Side-chain replacements in a minibinder against a DUF86 domain-containing protein

The target is a bacterial DUF86 domain-containing protein, with this sequence: MDKQIILDKLSSLKRCVERVESKVPKNSAVLKIDFDLQDIISLNLQRAVQVSVDIAAHINAGLDDARPPASMTDSFDNLNRAGILSESLCIRMKKSVGYRNIAVHEYSTINWDLVFSVATKNLNDFREFSKSILTWLKVQS

The starting minibinder has 74 residues: MSFRERVARLISQMEDALPRVDLDFFDRFLEIWFAARRLKWGSKGGTPSEEEELRRLQRAFAELKRDFDEWRRQ

Predicted complex (target, then binder):
Amino acid sequence: MDKQIILDKLSSLKRCVERVESKVPKNSAVLKIDFDLQDIISLNLQRAVQVSVDIAAHINAGLDDARPPASMTDSFDNLNRAGILSESLCIRMKKSVGYRNIAVHEYSTINWDLVFSVATKNLNDFREFSKSILTWLKVQS
Amino acid sequence: MSFRERVARLISQMEDALPRVDLDFFDRFLEIWFAARRLKWGSKGGTPSEEEELRRLQRAFAELKRDFDEWRRQ
């Protein structure tokens, strides 16, 4: 397990979260008609989820007793079993993967009210994830 | 205390505070913490510009702690 790879990914996650937060409009109606904001917010939310999954996968590869995860959400379950994530945070991170899959899979019909809700109400999940990972990394030293 | 030891002390103080840092202050915490780590790793033994950066980071962390303590009491 390479701690610097995890730290670089935490830095990337921070930038994605900050980008979404800085661009979120005052209401979802603005988001529905502003294609530039749509692109910026959706891309950075997708990246935030993907980086979180990448961090989890990298940690799983370094855990002596962890089986390789069968899915993105299995990675978060393994972190919960290892005491790295709380149960509540694990559930919320798994929901964020569902978001990404819906946004990527939905052909031309993205639910911008849902995107707006995530961008305004759920960014702290990524911060809490980052804090949990950083806290765990310092104990591993 | 050597320059690297003073930077390491700042990093250690920040890590000790980490469990208490509210999520509203976490972005500021990370920015200072990453900068302190870059300073430690890149240090050439405490050049004048490195000393100035350490003072800036120490002030930034002191301000973060003061702002967080004030916020918590509200």
């Amino acid at each position: 397990m390479d701690k610097q790879i995890i730290l670089d990914k935490l830095s990337s996650l921070k930038r994605c979260v900050e980008r979404v937060e800085s661009k979120v409009p005052k209401n979802s109606a603005v988001l529905k008609i502003d294609f530039d904001l749509q692109d910026i917010i959706s891309l950075n939310l997708q990246r935030a989820v993907q980086v979180s999954v990448d961090i989890a996968a990298h940690i799983n590869a370094g855990l002596d007793d962890a089986r390789p995860p069968a899915s993105m959400t299995d990675s978060f379950d393994n972190l919960n079993r290892a005491g790295i994530l709380s149960e509540s945070l694990c559930i919320r991170m798994k929901k964020s993967v569902g978001y990404r899959n819906i946004a990527v899979h939905e052909y031309s019909t993205i639910n911008w009210d849902l995107v707006f809700s995530v961008a305004t109400k759920n960014l702290n999940d990524f911060r809490e994830f980052s804090k949990s990972i950083l806290t765990w990394l310092k104990v591993q030293s | 205390m050597s320059f690297r030891e003073r930077v390491a002390r700042l990093i250690s103080q920040m890590e000790d505070a980490l469990p208490r840092v509210d999520l509203d202050f976490f972005d500021r915490f990370l920015e200072i913490w990453f900068a302190a780590r870059r300073l430690k790793w890149g240090s050439k033994g405490g050049t004048p510009s490195e000393e100035e950066e350490l003072r800036r980071l120490q002030r930034a962390f002191a301000e973060l702690k003061r702002d967080f303590d004030e916020w918590r009491r509200q």

Every structure here is modelled, and every verdict on binding is a prediction drawn from the modelled interface rather than a measurement.

The first mutant carries D27→H in the binder's second helix, and it ranks lower than the starting design. D27 forms a salt bridge with target R127 while lying close to the target's acidic E18 and E21. Histidine should ease that repulsion but gives up the charge pairing, and the mutant has no reliable placement on the target. The salt bridge may be worth more than the repulsion costs.

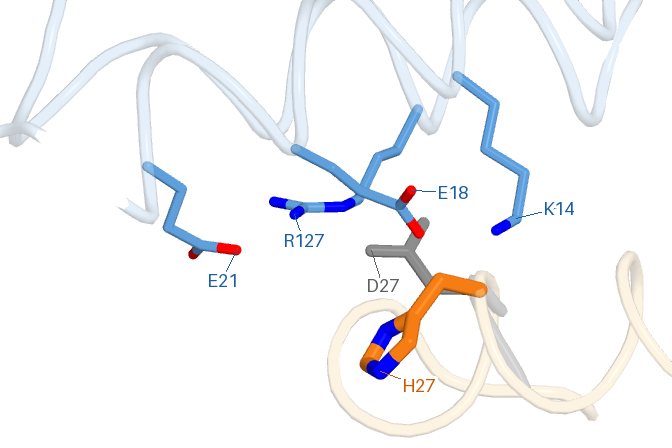
D27→H laid onto the starting pose, with the old side chain in gray, the new one in orange, and target K14, E18, E21 and R127 in blue. Here and below, any dashes link polar atoms that lie close in one sampled model; only those that persist from model to model count as bonds in the text.

With E15→W, in the binder's first helix, the modelled interface deteriorates. E15 rests against target K138, whereas the tryptophan mutant settles into no dependable pose. A bulky, uncharged ring is plausibly a poorer neighbour for this lysine than a flexible acid.

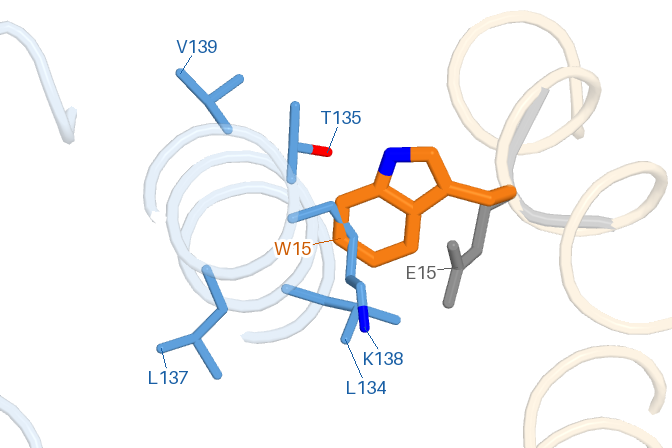
E15→W overlaid on the starting pose, near target L134, T135 and K138.

L23→N, in the second helix, comes out behind in the prediction. Leucine lies against target N124, R127 and E128, and with asparagine the binder's position becomes uncertain. Even charged side chains have nonpolar stretches, which leucine probably covers better than a small amide can.

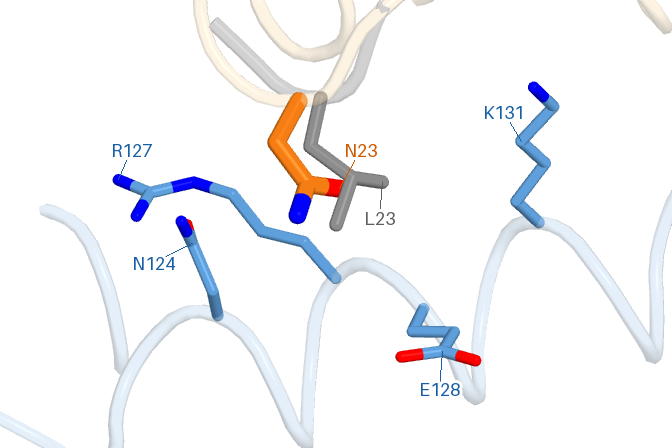
L23→N superimposed on the starting pose, with target N124, R127, E128 and K131.

W33→Y, further along the second helix, is superior by the score. Tryptophan touches target L7 and L134, while tyrosine here keeps only L134. Elsewhere, binder D16 gains a salt bridge to target K138, and binder E31 loses its bridge to target K14. The smaller ring may let the binder seat itself a little differently. This mutant becomes the parent sequence, on which further replacements are made and judged.

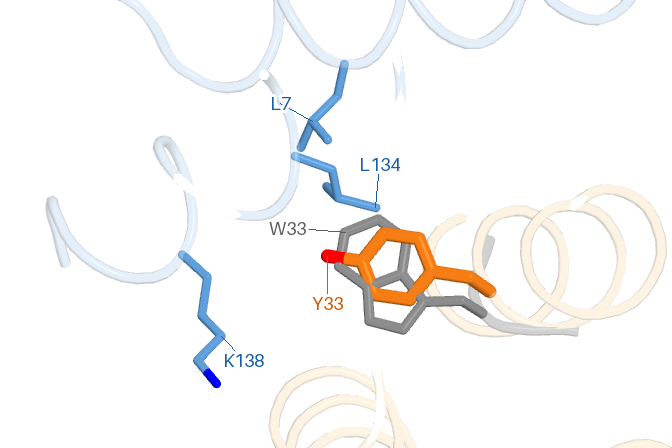
W33→Y with target L7, L134 and K138.

L30→W ranks far lower than the parent sequence. Leucine sits on the second helix against target K14, and the tryptophan mutant cannot be placed with confidence. Its double ring is probably too large for this central spot.

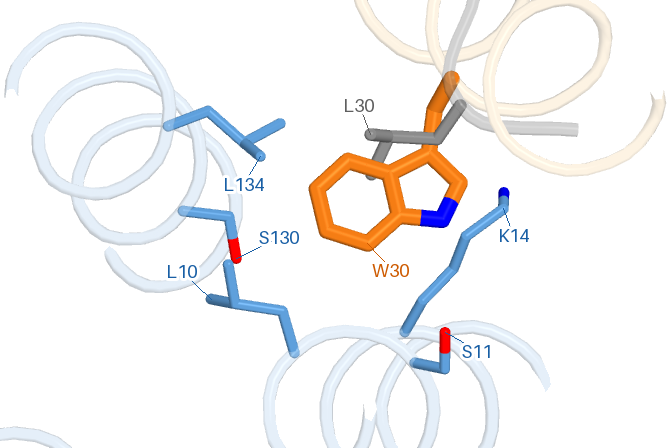
L30→W among target L10, S11, K14, S130 and L134.

Next door, F29→I makes the modelled interface deteriorate sharply. Phenylalanine only grazes target L134, so direct contact hardly explains why the isoleucine mutant lacks a convincing pose. Perhaps the aromatic ring supports the binder's own helix packing in a way that a beta-branched side chain cannot.

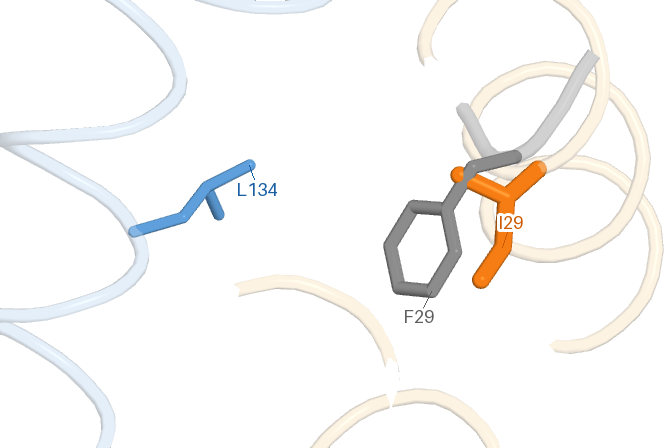
F29→I beside target L134.

P19→Q, late in the first helix, ranks about level with the parent sequence. The hydrogen bond to target K131 runs through the backbone and survives. Glutamine adds contact with target T135, but binder D16 loses its bridge to target K138 and binder L18 stops packing against target K131. These changes may cancel, and proline stays.

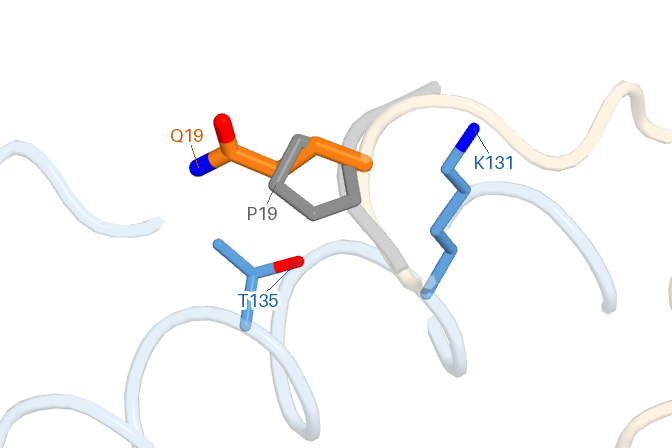
P19→Q with target K131 and T135.

The L23→F mutant is far inferior by the score. Leucine's fit against target N124, R127 and E128 gives way to an unresolved pose. Since phenylalanine is also hydrophobic, this site appears to select for size and shape as well.

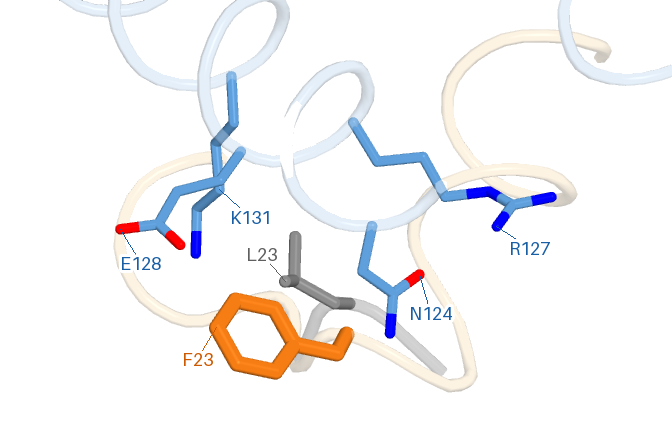
L23→F laid onto the pose of the parent sequence, near target N124, R127, E128 and K131.

E15→Q comes out far behind in the prediction. In the parent sequence, E15 lies against target K138 and makes a backbone hydrogen bond to it; with glutamine, no trustworthy arrangement emerges. The two side chains are nearly the same size, which suggests that negative charge matters here even without a modelled salt bridge.

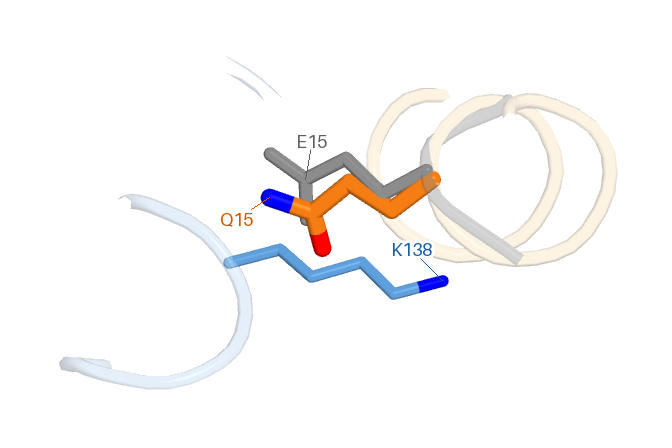
E15→Q next to target K138.

With D24→K, early in the second helix, the modelled interface improves. Neither side chain touches the target steadily, and the only change is that binder L18 stops packing against target K131, so the contacts do not explain the gain. A longer-range effect of the charge reversal is possible, as the target carries acidic E18, E21 and E128 at this site. K24 joins Y33 in the parent sequence.

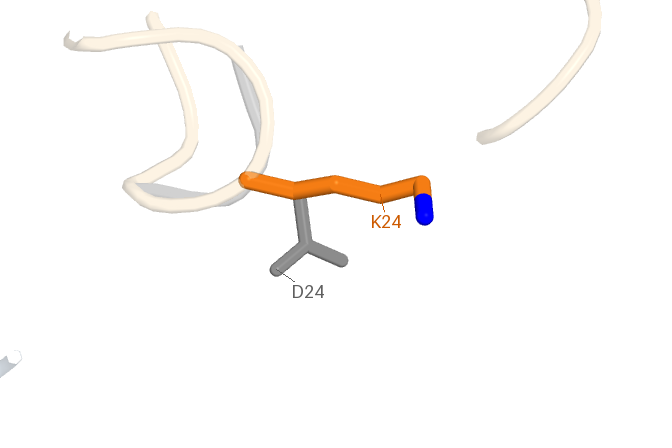
D24→K, with no target residue close enough to be drawn.

Y33→W restores the original residue and ranks far lower. Tryptophan reaches target L7 as well as L134, and binder L18 regains its packing against target K131, but binder F34 loses touch with target K14. Tyrosine is thus preferred in both backgrounds, possibly because the larger ring disturbs how its neighbours sit.

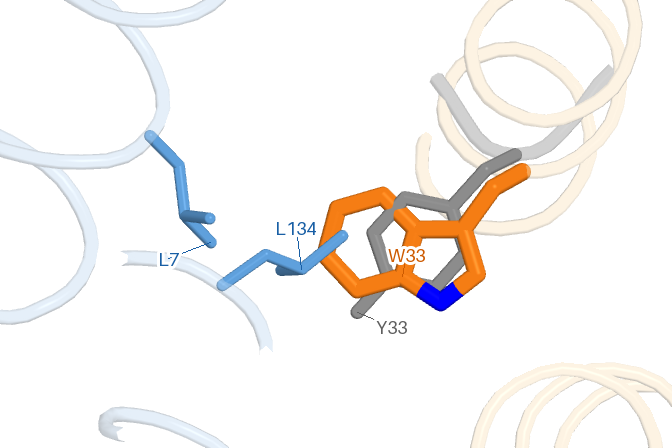
Y33→W with target L7 and L134.

Made on the current parent sequence, L23→N is far inferior by the score. Leucine again lies against target N124, R127 and E128, and asparagine again leaves the pose in doubt. The binder's Y33 and K24 apparently cannot make up for losing that nonpolar cover.

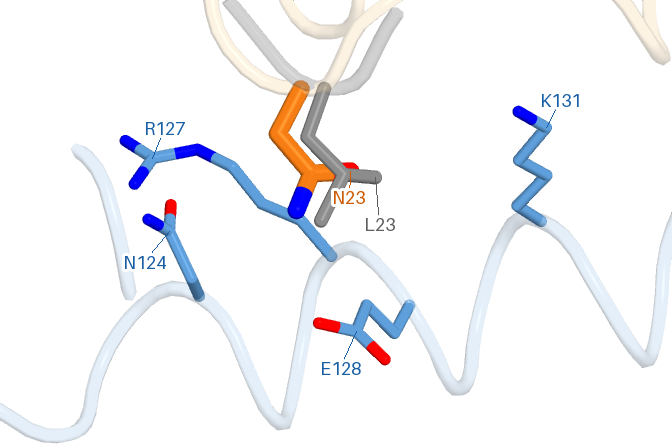
L23→N beside target N124, R127, E128 and K131.

F34→V, in the second helix, comes out far ahead in the prediction. Phenylalanine spreads over target L10, S11 and K14, whereas valine meets target L7. Other binder residues gain contacts: L18 with target K131 and K138, and F26 with target L134. A reasonable inference is that the large ring props the surfaces apart and the compact valine lets them close. V34 is carried into the parent sequence.

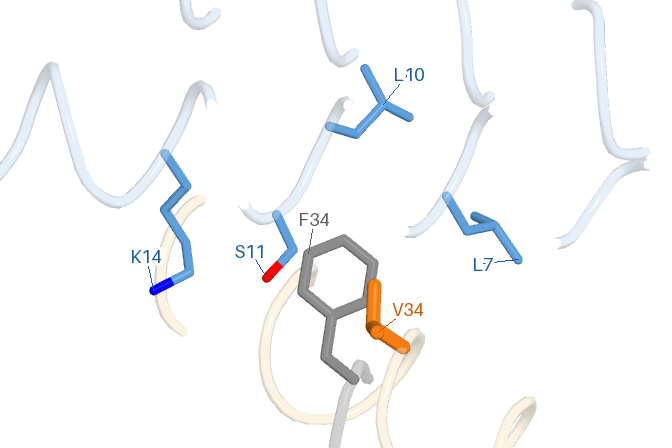
F34→V among target L7, L10, S11 and K14.

F68→M, in the third helix, leaves the ranking essentially unchanged. Neither residue has lasting contact with the target, and one hydrophobic side chain seems able to stand in for the other. The parent sequence keeps F68.

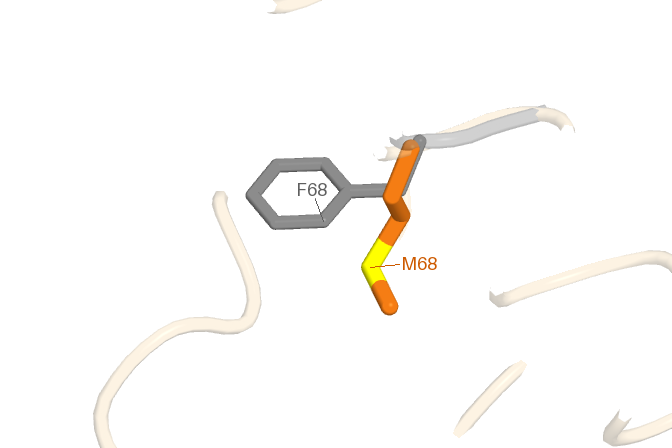
F68→M, with no target residue near enough to show.

F29→Y is about equal by the score and is not kept. Binder F29 now rests against target L134, and tyrosine does the same. Set beside the isoleucine result, this suggests that the position needs an aromatic ring and tolerates an added hydroxyl.

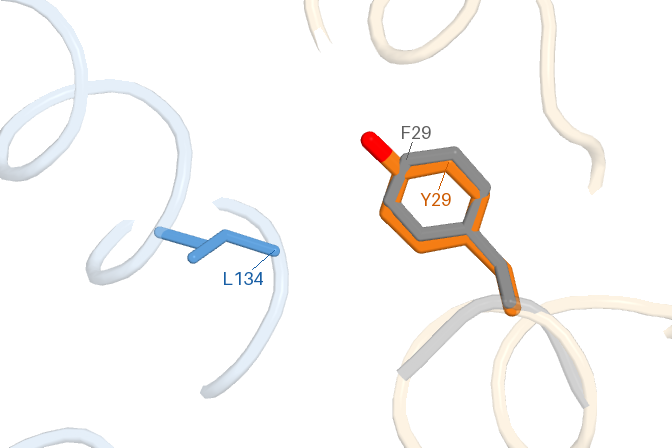
F29→Y next to target L134.

With R20→E, at the end of the first helix, the modelled interface holds steady. Neither side chain engages the target consistently, which may be why even a charge reversal matters little here. Arginine remains.

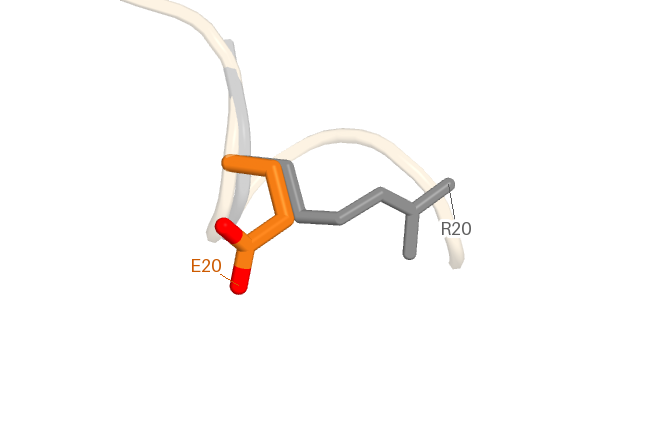
R20→E, with no target residue within drawing range.

E52→R, in the third helix, roughly ties with the parent sequence and is not adopted. The position has no stable target contact before or after. Binder D27 comes to touch target E18, with no evident effect on the ranking. Adding positive charge is therefore no general route to a better prediction.

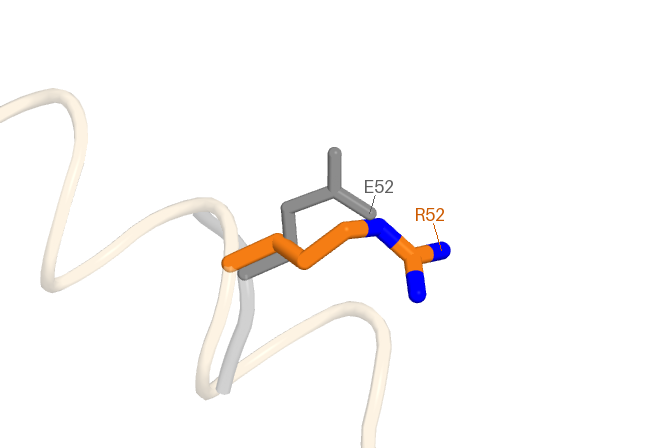
E52→R, too far from the target for any of its residues to appear.

E31→Q, in the second helix, comes out about even in the prediction. Glutamate lies against target K14 and forms a salt bridge with it, while glutamine only brushes it; binder D27 again picks up contact with target E18. This bridge seems to contribute little, as is common for charge pairs exposed to water. E31 stays.

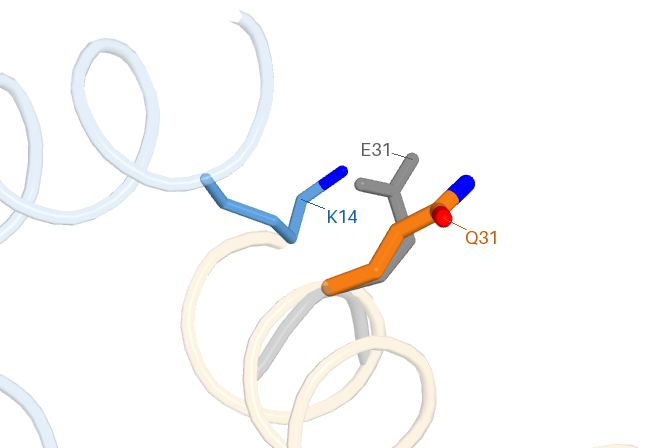
E31→Q beside target K14.

E31→D ranks alongside the parent sequence and is not carried forward. The shorter acid keeps both the packing and the salt bridge with target K14, but sits near the like charge of target E18. The position appears tolerant of modest changes in length or charge.

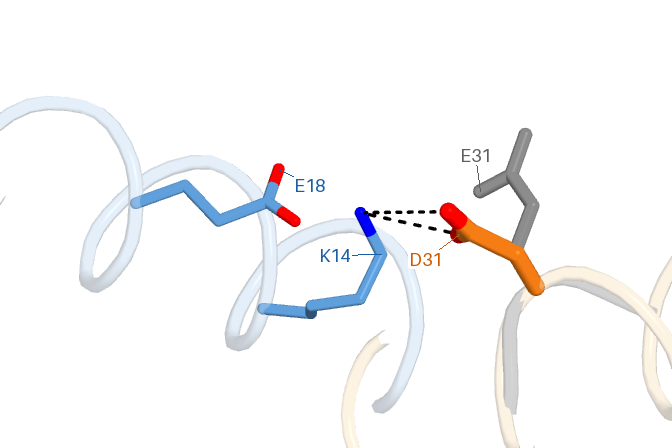
E31→D with target K14 and E18.

The best design overall carries D24→K + W33→Y + F34→V, ranks far higher than the start and has a confidently predicted interface. Its sequence is: MSFRERVARLISQMEDALPRVDLKFFDRFLEIYVAARRLKWGSKGGTPSEEEELRRLQRAFAELKRDFDEWRRQ

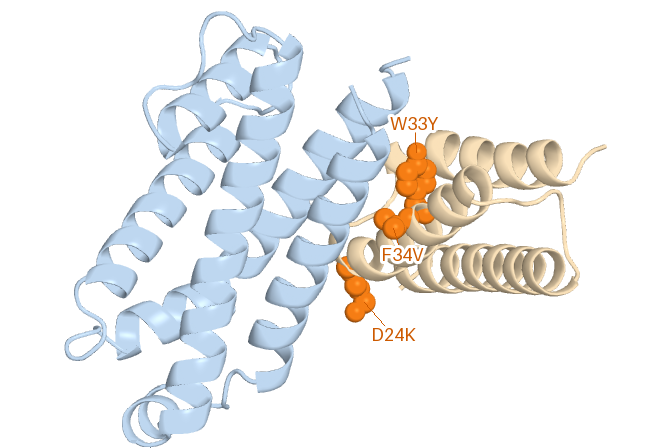
The whole final complex, with the target in pale blue, the binder in pale orange and the side chains that differ from the start as orange spheres.

The predictions favor a binder that lays a closely fitted nonpolar face across two helical stretches of the target, one including L7, L10 and K14 and the other running from N124 to K138. On the binder, they favor leucine at 23 and 30, an aromatic ring at 29, tyrosine over tryptophan at 33, and compact valine over phenylalanine at 34. Binder L18 and F26 add packing around target K131 and L134, while binder P19 and V21 make backbone hydrogen bonds to target K131. Binder R37 touches target L7, and binder R38 pairs with target D8. Of these supporting positions only 19 is varied, so their importance is inferred from the structure.

Among the charges, the predictions favor acids at binder positions 15 and 27, facing target K138 and R127, and lysine at binder position 24 for reasons the contacts leave open. Binder positions 19, 20, 31, 52 and 68 tolerate the replacements tried. For predicted binding, the things to avoid are removing the acids at 15 and 27, putting a polar or aromatic residue at 23, trading the ring at 29 for a branched side chain, and crowding positions 30, 33 and 34 with oversized rings.